# Side-chain replacements in a minibinder against a ribosomal subunit interface protein

The target was a ribosomal subunit interface protein from Betaproteobacteria.

Target sequence: MQIDIRAKGIEMSEGLRDHTERCLNFGLDWAQQDVDRVVITLSDINGPRGGNDKRCQLRIPLPRMRDVVIEEVADDLQIAIARSVDRASRSLERRLSRQREFGPLPPSCPTED

Starting binder sequence: SEAEELYEEAKQLFQEYRRAKREGDRRAMFRVYREIMDIFFKLADLADDKDLFEAIEREMARVAQ

Folding the sequences together gives this model.
Amino acid sequence: MQIDIRAKGIEMSEGLRDHTERCLNFGLDWAQQDVDRVVITLSDINGPRGGNDKRCQLRIPLPRMRDVVIEEVADDLQIAIARSVDRASRSLERRLSRQREFGPLPPSCPTED
Amino acid sequence: SEAEELYEEAKQLFQEYRRAKREGDRRAMFRVYREIMDIFFKLADLADDKDLFEAIEREMARVAQ
């Protein structure tokens, strides 16, 4: 699984990078066979006004389904990252469970039988 | 010591996670992951205990690689 971390208006510290990678690796470990790449964008929404000014957008490109896209806005970026990964992991599980339920192959072979 | 009780529960869940991973049981890995994250967010809300928070993050790194 390839992790692409992008920062906009935020200093990418070693600690922030380590936290982000740990959350992604742990939260998507169960689905490594289904996830090739993850793009996570961390930004500061111009916070001289105060309030929730950290943004995390997480995108999981999927070859045969819509991308999983999760956005969190919070004042604690580490928590926003962890919640984004948790929500993305749950969304992915729901999609993969639906795929299994509707059948990975045609329900019948009408051709030869 | 609510935070300590939650952390002890998380430690047991990490052992279950390692077992599920060794067996290749992806459904169990996901279910245990959810239980661990529920604890992680509770600890974030209850106590600003940096040591327990960091201990959980270290376990995350160990079980994933």

All structures and binding effects described here were predicted by computation rather than measured in a laboratory.

## Y17W and I36L

Combining Y17W in the binder's first helix with I36L in its second gave a predicted loss, and the starting design remained the baseline. Both new side chains still touched target Phe26, but Trp17 lacked the tyrosine's hydrogen bond to target Asp29. Binder Met37 also left Phe26.

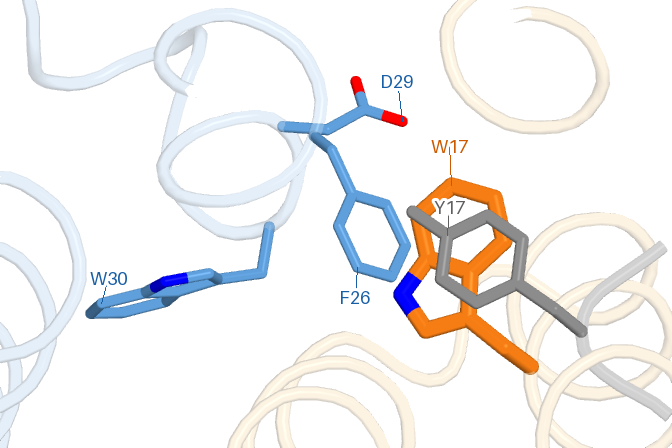
Y17W near target Phe26, Asp29 and Trp30, with the old side chain gray, the new one orange and target residues blue. The close-ups each come from a single predicted structure, whose polar contacts are dashed; only those that persist from model to model count as bonds in the text.

## M29A and E57L

With M29A and E57L, the modelled interaction became much weaker, and both were discarded. Ala29 no longer reached target Asp29 and Trp30. In the binder's third helix, Leu57 stayed against target His19 but could supply neither the glutamate's hydrogen bond to it nor the salt bridge to target Arg22.

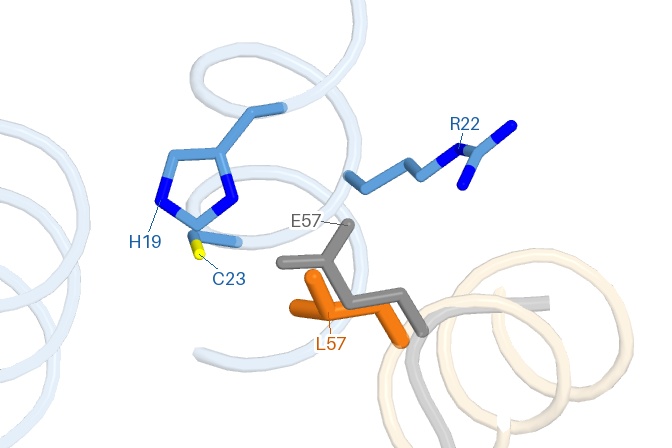
E57L with target His19, Arg22 and Cys23.

## F41Y and A44P

The second-helix replacements F41Y and A44P lowered predicted affinity and were dropped. Tyr41 exchanged packing against target Ala82 for a hydrogen bond to its backbone, while binder Asp38 lost its salt bridge to target Arg90. Pro44, like alanine, only grazed target Ile79, and may have strained the helix.

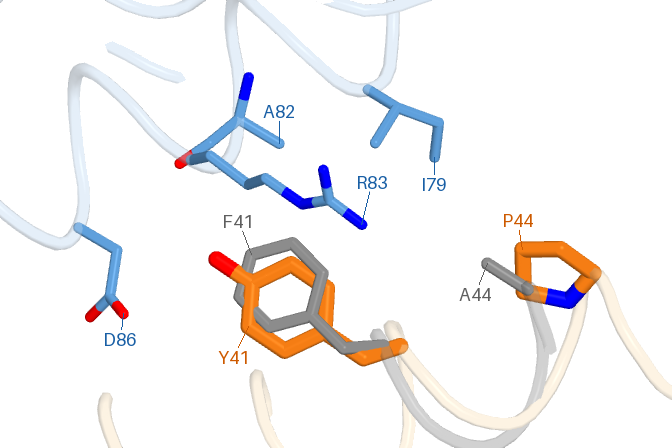
F41Y and A44P beside target Ile79, Ala82, Arg83 and Asp86.

## F30P and Y33F

The modelled interface deteriorated sharply with F30P and Y33F, so the baseline stood. Pro30 lost the phenylalanine's contact with target Arg90 and removed a backbone hydrogen-bond donor from the second helix. Phe33 kept the tyrosine's packing but, lacking a hydroxyl, could not bond to the backbone of target Asp86.

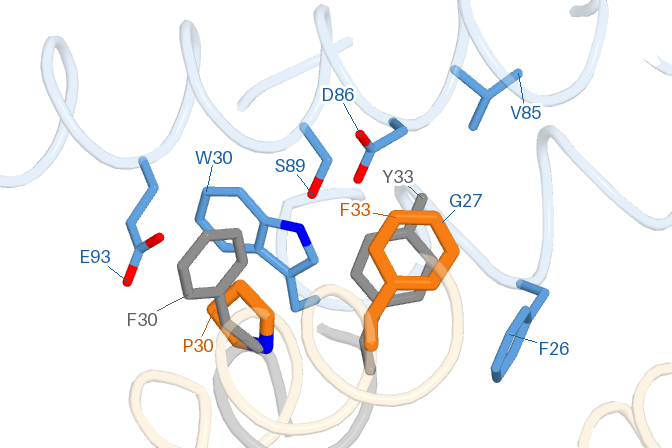
Y33F and F30P among target Phe26, Gly27, Trp30, Asp86, Ser89 and Glu93.

## R26G and Q65M

A predicted loss followed R26G and Q65M, and neither was retained. Glycine removed the salt bridge between binder Arg26 and target Asp34, and binder Tyr17 shifted its hydrogen bond from target Asp29 to the Phe26 backbone. The binder's terminal residue 65 had no stable contact before or after, making R26G the likelier cause.

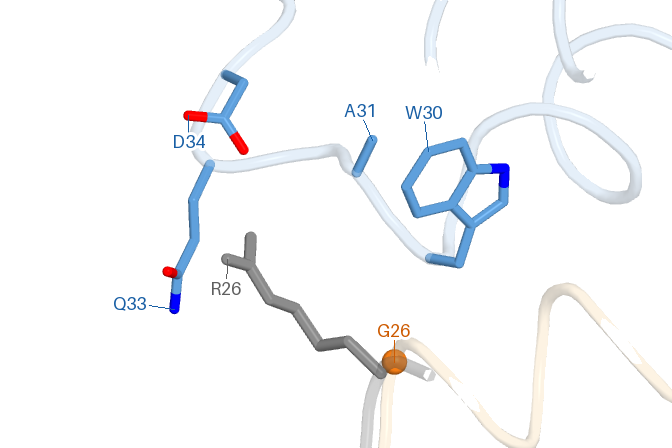
R26G near target Trp30, Ala31, Gln33 and Asp34.

## F41Q and M60V

The design carrying F41Q and M60V had much lower predicted affinity and was set aside. Polar Gln41 made none of the phenylalanine's contacts with target Ala82, Arg83 and Asp86, and binder Tyr33 also disengaged from Asp86. Val60 still touched target Phe26, so the visible damage centred on position 41.

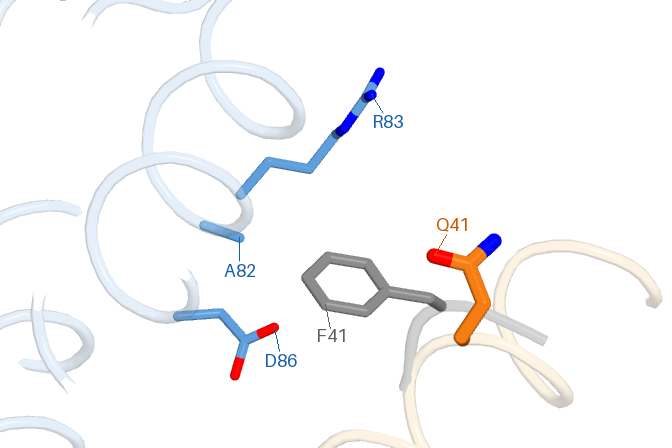
F41Q facing target Ala82, Arg83 and Asp86.

## R27M and R34A

Replacing two binder arginines through R27M and R34A left predicted affinity essentially unchanged, and the baseline was kept. The arginines had sat near like charges, target Arg100 and Arg90 respectively. Met27 now touched target Glu93, but Ala34 gave up contact with Arg90. Relief of repulsion may have been offset by lost packing.

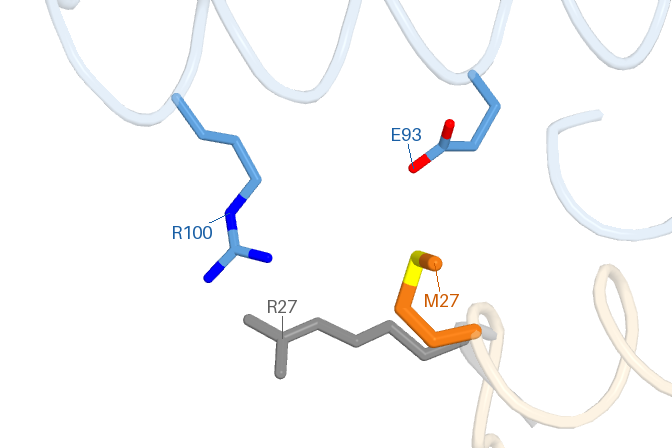
R27M with target Glu93 and Arg100.

## F30I and M60R

F30I with M60R produced a large predicted loss and went no further. The smaller, branched Ile30 retained target Trp30 and Glu93 but missed Arg90. Arg60 still touched target Phe26 and hydrogen-bonded to the Arg22 backbone, although a positive charge beside that arginine was plausibly unfavorable.

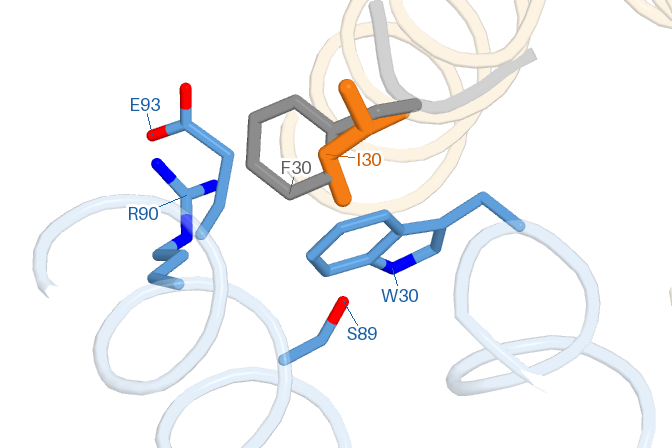
F30I beside target Trp30, Ser89, Arg90 and Glu93.

## F40M and F41Y

The modelled interaction weakened with F40M and F41Y, which were not adopted. Both binder phenylalanines had rested against target Ala82, and neither replacement did. Tyr41 hydrogen-bonded to target Asp86, but the salt bridge from binder Asp38 to target Arg90 disappeared, as in the earlier Tyr41 design.

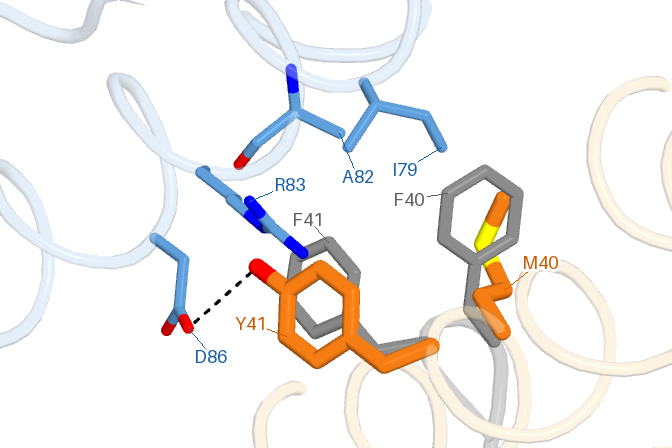
F41Y and F40M near target Ile79, Ala82, Arg83 and Asp86.

## Y17E and E57D

Predicted affinity fell with Y17E and E57D, leaving the baseline in place. Glu17 put a negative charge beside target Asp29, where tyrosine had made a hydrogen bond. Asp57 preserved the salt bridge to target Arg22 but lost His19, probably because it was one methylene shorter than glutamate.

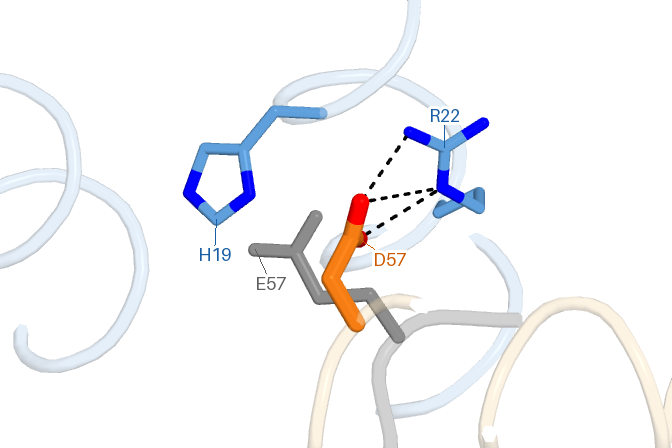
E57D with target His19 and Arg22.

## F41I and E57K

Introducing F41I and E57K caused a marked deterioration of the modelled interface, and both were discarded. Ile41 only brushed target Arg83, suggesting that branching next to the backbone fitted poorly. Lys57 reversed the charge facing target Arg22, eliminating the salt bridge, although its backbone formed a hydrogen bond to that residue.

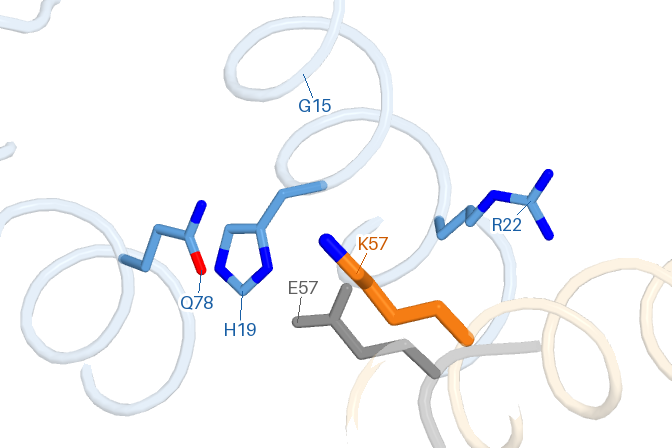
E57K near target Gly15, His19, Arg22 and Gln78.

## Y33M and A44M

Y33M and A44M gave a predicted gain, and this design became the baseline. Met33 kept target Phe26 and Gly27 while releasing Asp86 and Ser89, so the tyrosine's hydrogen bond appeared dispensable. Met44 supplied a long nonpolar chain against target Ile79, which alanine had scarcely reached.

Elsewhere, binder Arg34 formed a salt bridge with target Asp86 and binder Phe40 met target His19, while binder Asp38 lost its pairing with target Arg90. Neither replacement could be credited alone.

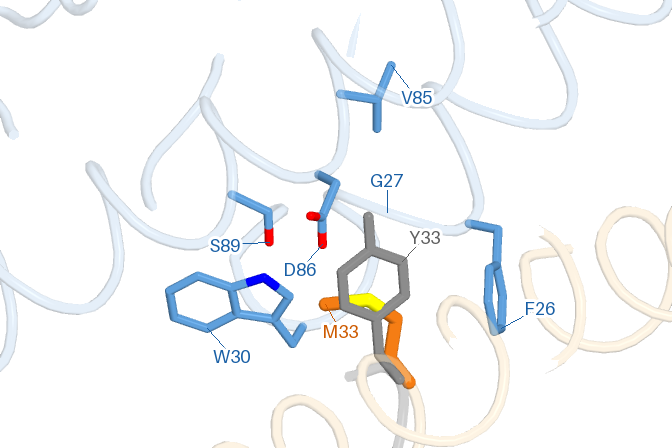
Y33M among target Phe26, Gly27, Trp30, Val85, Asp86 and Ser89.

## R26K and I36L

Against the new baseline, R26K and I36L made the modelled interaction far weaker and were dropped. Lys26 kept the salt bridge to target Asp34 but not the arginine's hydrogen bond to the Trp30 backbone. Leu36 still touched target Phe26, whereas binder Tyr17 lost that packing. These modest changes did not fully explain so large an effect.

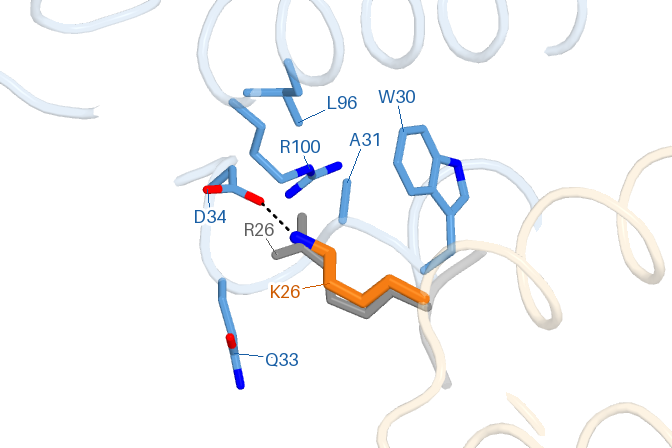
R26K with target Trp30, Ala31, Gln33, Asp34, Leu96 and Arg100.

## F14Y and A64G

A large predicted loss accompanied F14Y and A64G, and the baseline was retained. Tyr14 stayed against target Phe26, though its hydroxyl may have suited that nonpolar cluster poorly. Gly64 lost the alanine's contacts with target Asn25 and Asp29. Binder Tyr17, Met29 and Phe40 also lost packing, suggesting a wider shift.

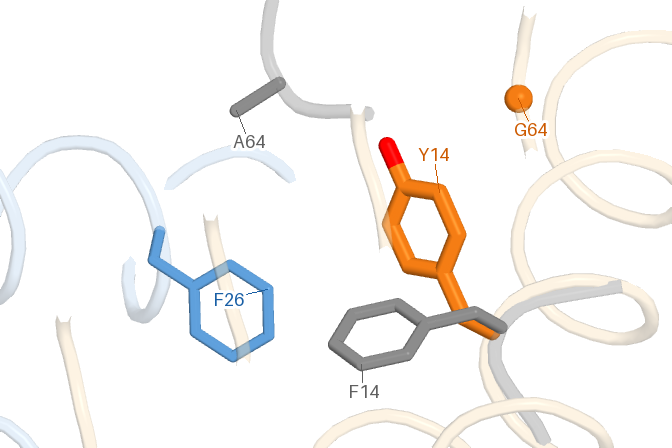
A64G and F14Y near target Phe26, with the old binder superimposed on the new pose.

## M44F and E57Q

With M44F and E57Q, the modelled interaction was about as strong as before, and neither was carried forward. Phe44 kept target Ile79 and also reached Asp76. Neutral Gln57 preserved the hydrogen bond to target His19 but lost the salt bridge to Arg22. The two effects may have cancelled.

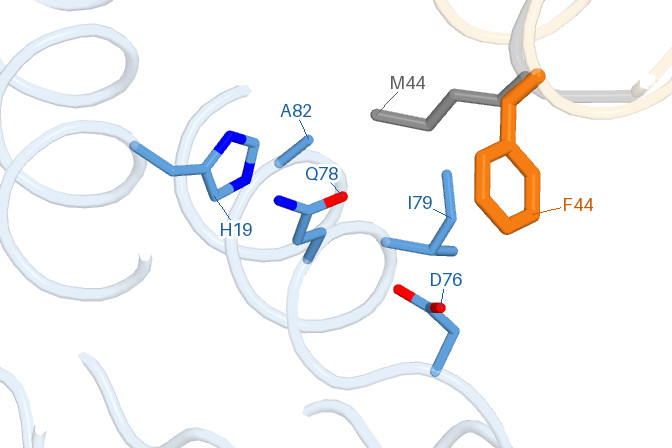
M44F beside target His19, Asp76, Gln78, Ile79 and Ala82.

## I36S and F40L

The modelled interface deteriorated with I36S and F40L, so both were set aside. Ser36 still touched target Phe26 but offered its ring less nonpolar surface. Leu40 lost the phenylalanine's contact with target His19 and found no lasting substitute.

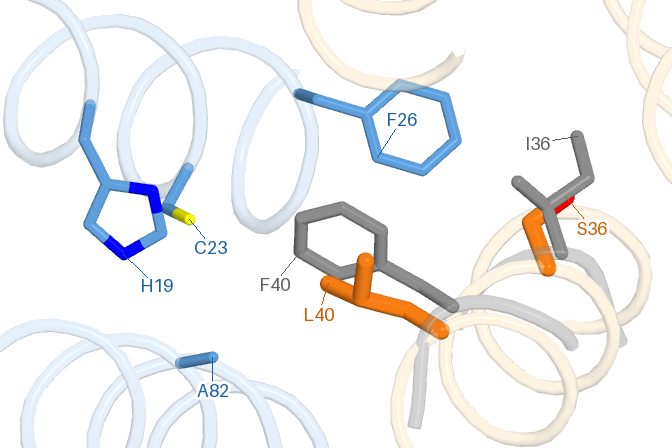
F40L and I36S near target His19, Cys23, Phe26 and Ala82.

## F41L and A61G

Predicted affinity was higher with F41L and A61G, and the design became the baseline. Leu41 held target Ala82 and Arg83, which isoleucine and glutamine had not, while releasing Asp86. Gly61 retained only a glancing contact with target Arg22, and binder Ala64 gained target Phe26. The helices may have settled more closely, but the contacts did not clearly explain the gain.

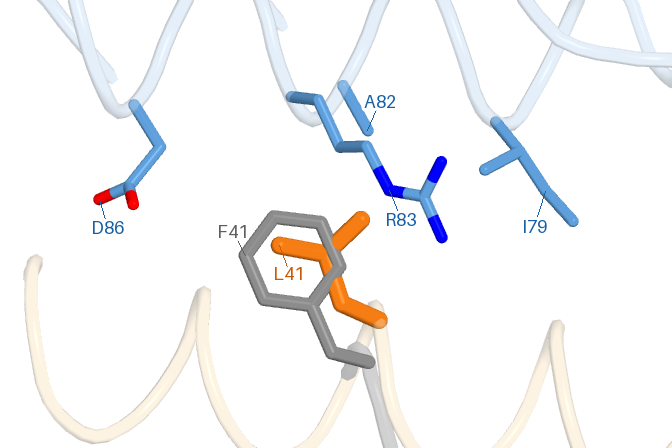
F41L facing target Ile79, Ala82, Arg83 and Asp86.

## F30W and M44Y

F30W and M44Y brought no appreciable predicted change, and the baseline stood. Trp30 on the binder kept target Trp30, Arg90 and Glu93 and added hydrogen bonding to Ser89. Tyr44 retained target Gln78 and Ile79 and hydrogen-bonded to Asp76. These exposed polar groups may have gained little over bonding to water.

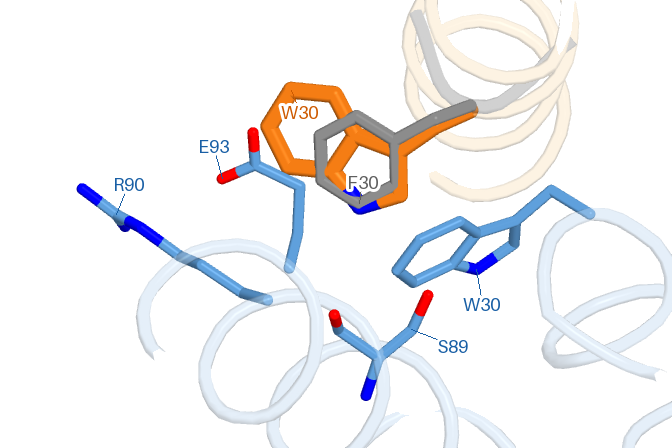
F30W with target Trp30, Ser89, Arg90 and Glu93.

## Final design and target preferences

The best design carried Y33M, F41L, A44M and A61G. Its predicted affinity exceeded that of the starting binder, and its interface was modelled with confidence.

Final binder sequence: SEAEELYEEAKQLFQEYRRAKREGDRRAMFRVMREIMDIFLKLMDLADDKDLFEAIEREMGRVAQ

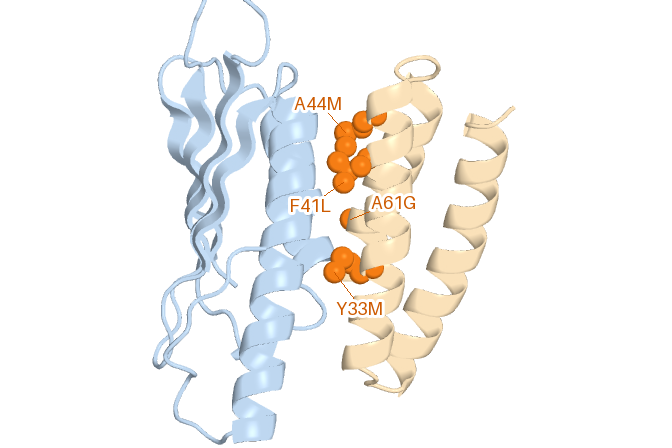
The final complex, with the target pale blue, the binder pale orange and side chains that differ from the start as orange spheres.

Because replacements were always paired, preferences at single positions remained inferences. The predictions favored a largely nonpolar enclosure for target Phe26, formed by binder Phe14, Tyr17, Met33, Ile36, Met37, Met60, Val63 and Ala64. Beside it, they favored binder Met29 against target Trp30 and an aromatic residue at binder position 30, spanning target Trp30 and Arg90.

Along target Ile79, Ala82 and Arg83, the preferred binder residues were phenylalanine at 40, leucine or phenylalanine at 41, and methionine or an aromatic residue at 44. At the polar edges, the predictions favored binder Tyr17 and Lys21 facing target Asp29, binder Arg26 facing target Asp34, and binder Glu57 bridging target His19 and Arg22. Glutamine at 57 was tolerated alongside M44F.

The predictions argued against proline in the second helix, polar or beta-branched residues at 41, leucine or serine at 36, and trimming binder Met29 or Ala64. They also disfavored new like charges beside target Asp29 or Arg22. Extra hydrogen bonds did not reliably bring a predicted gain.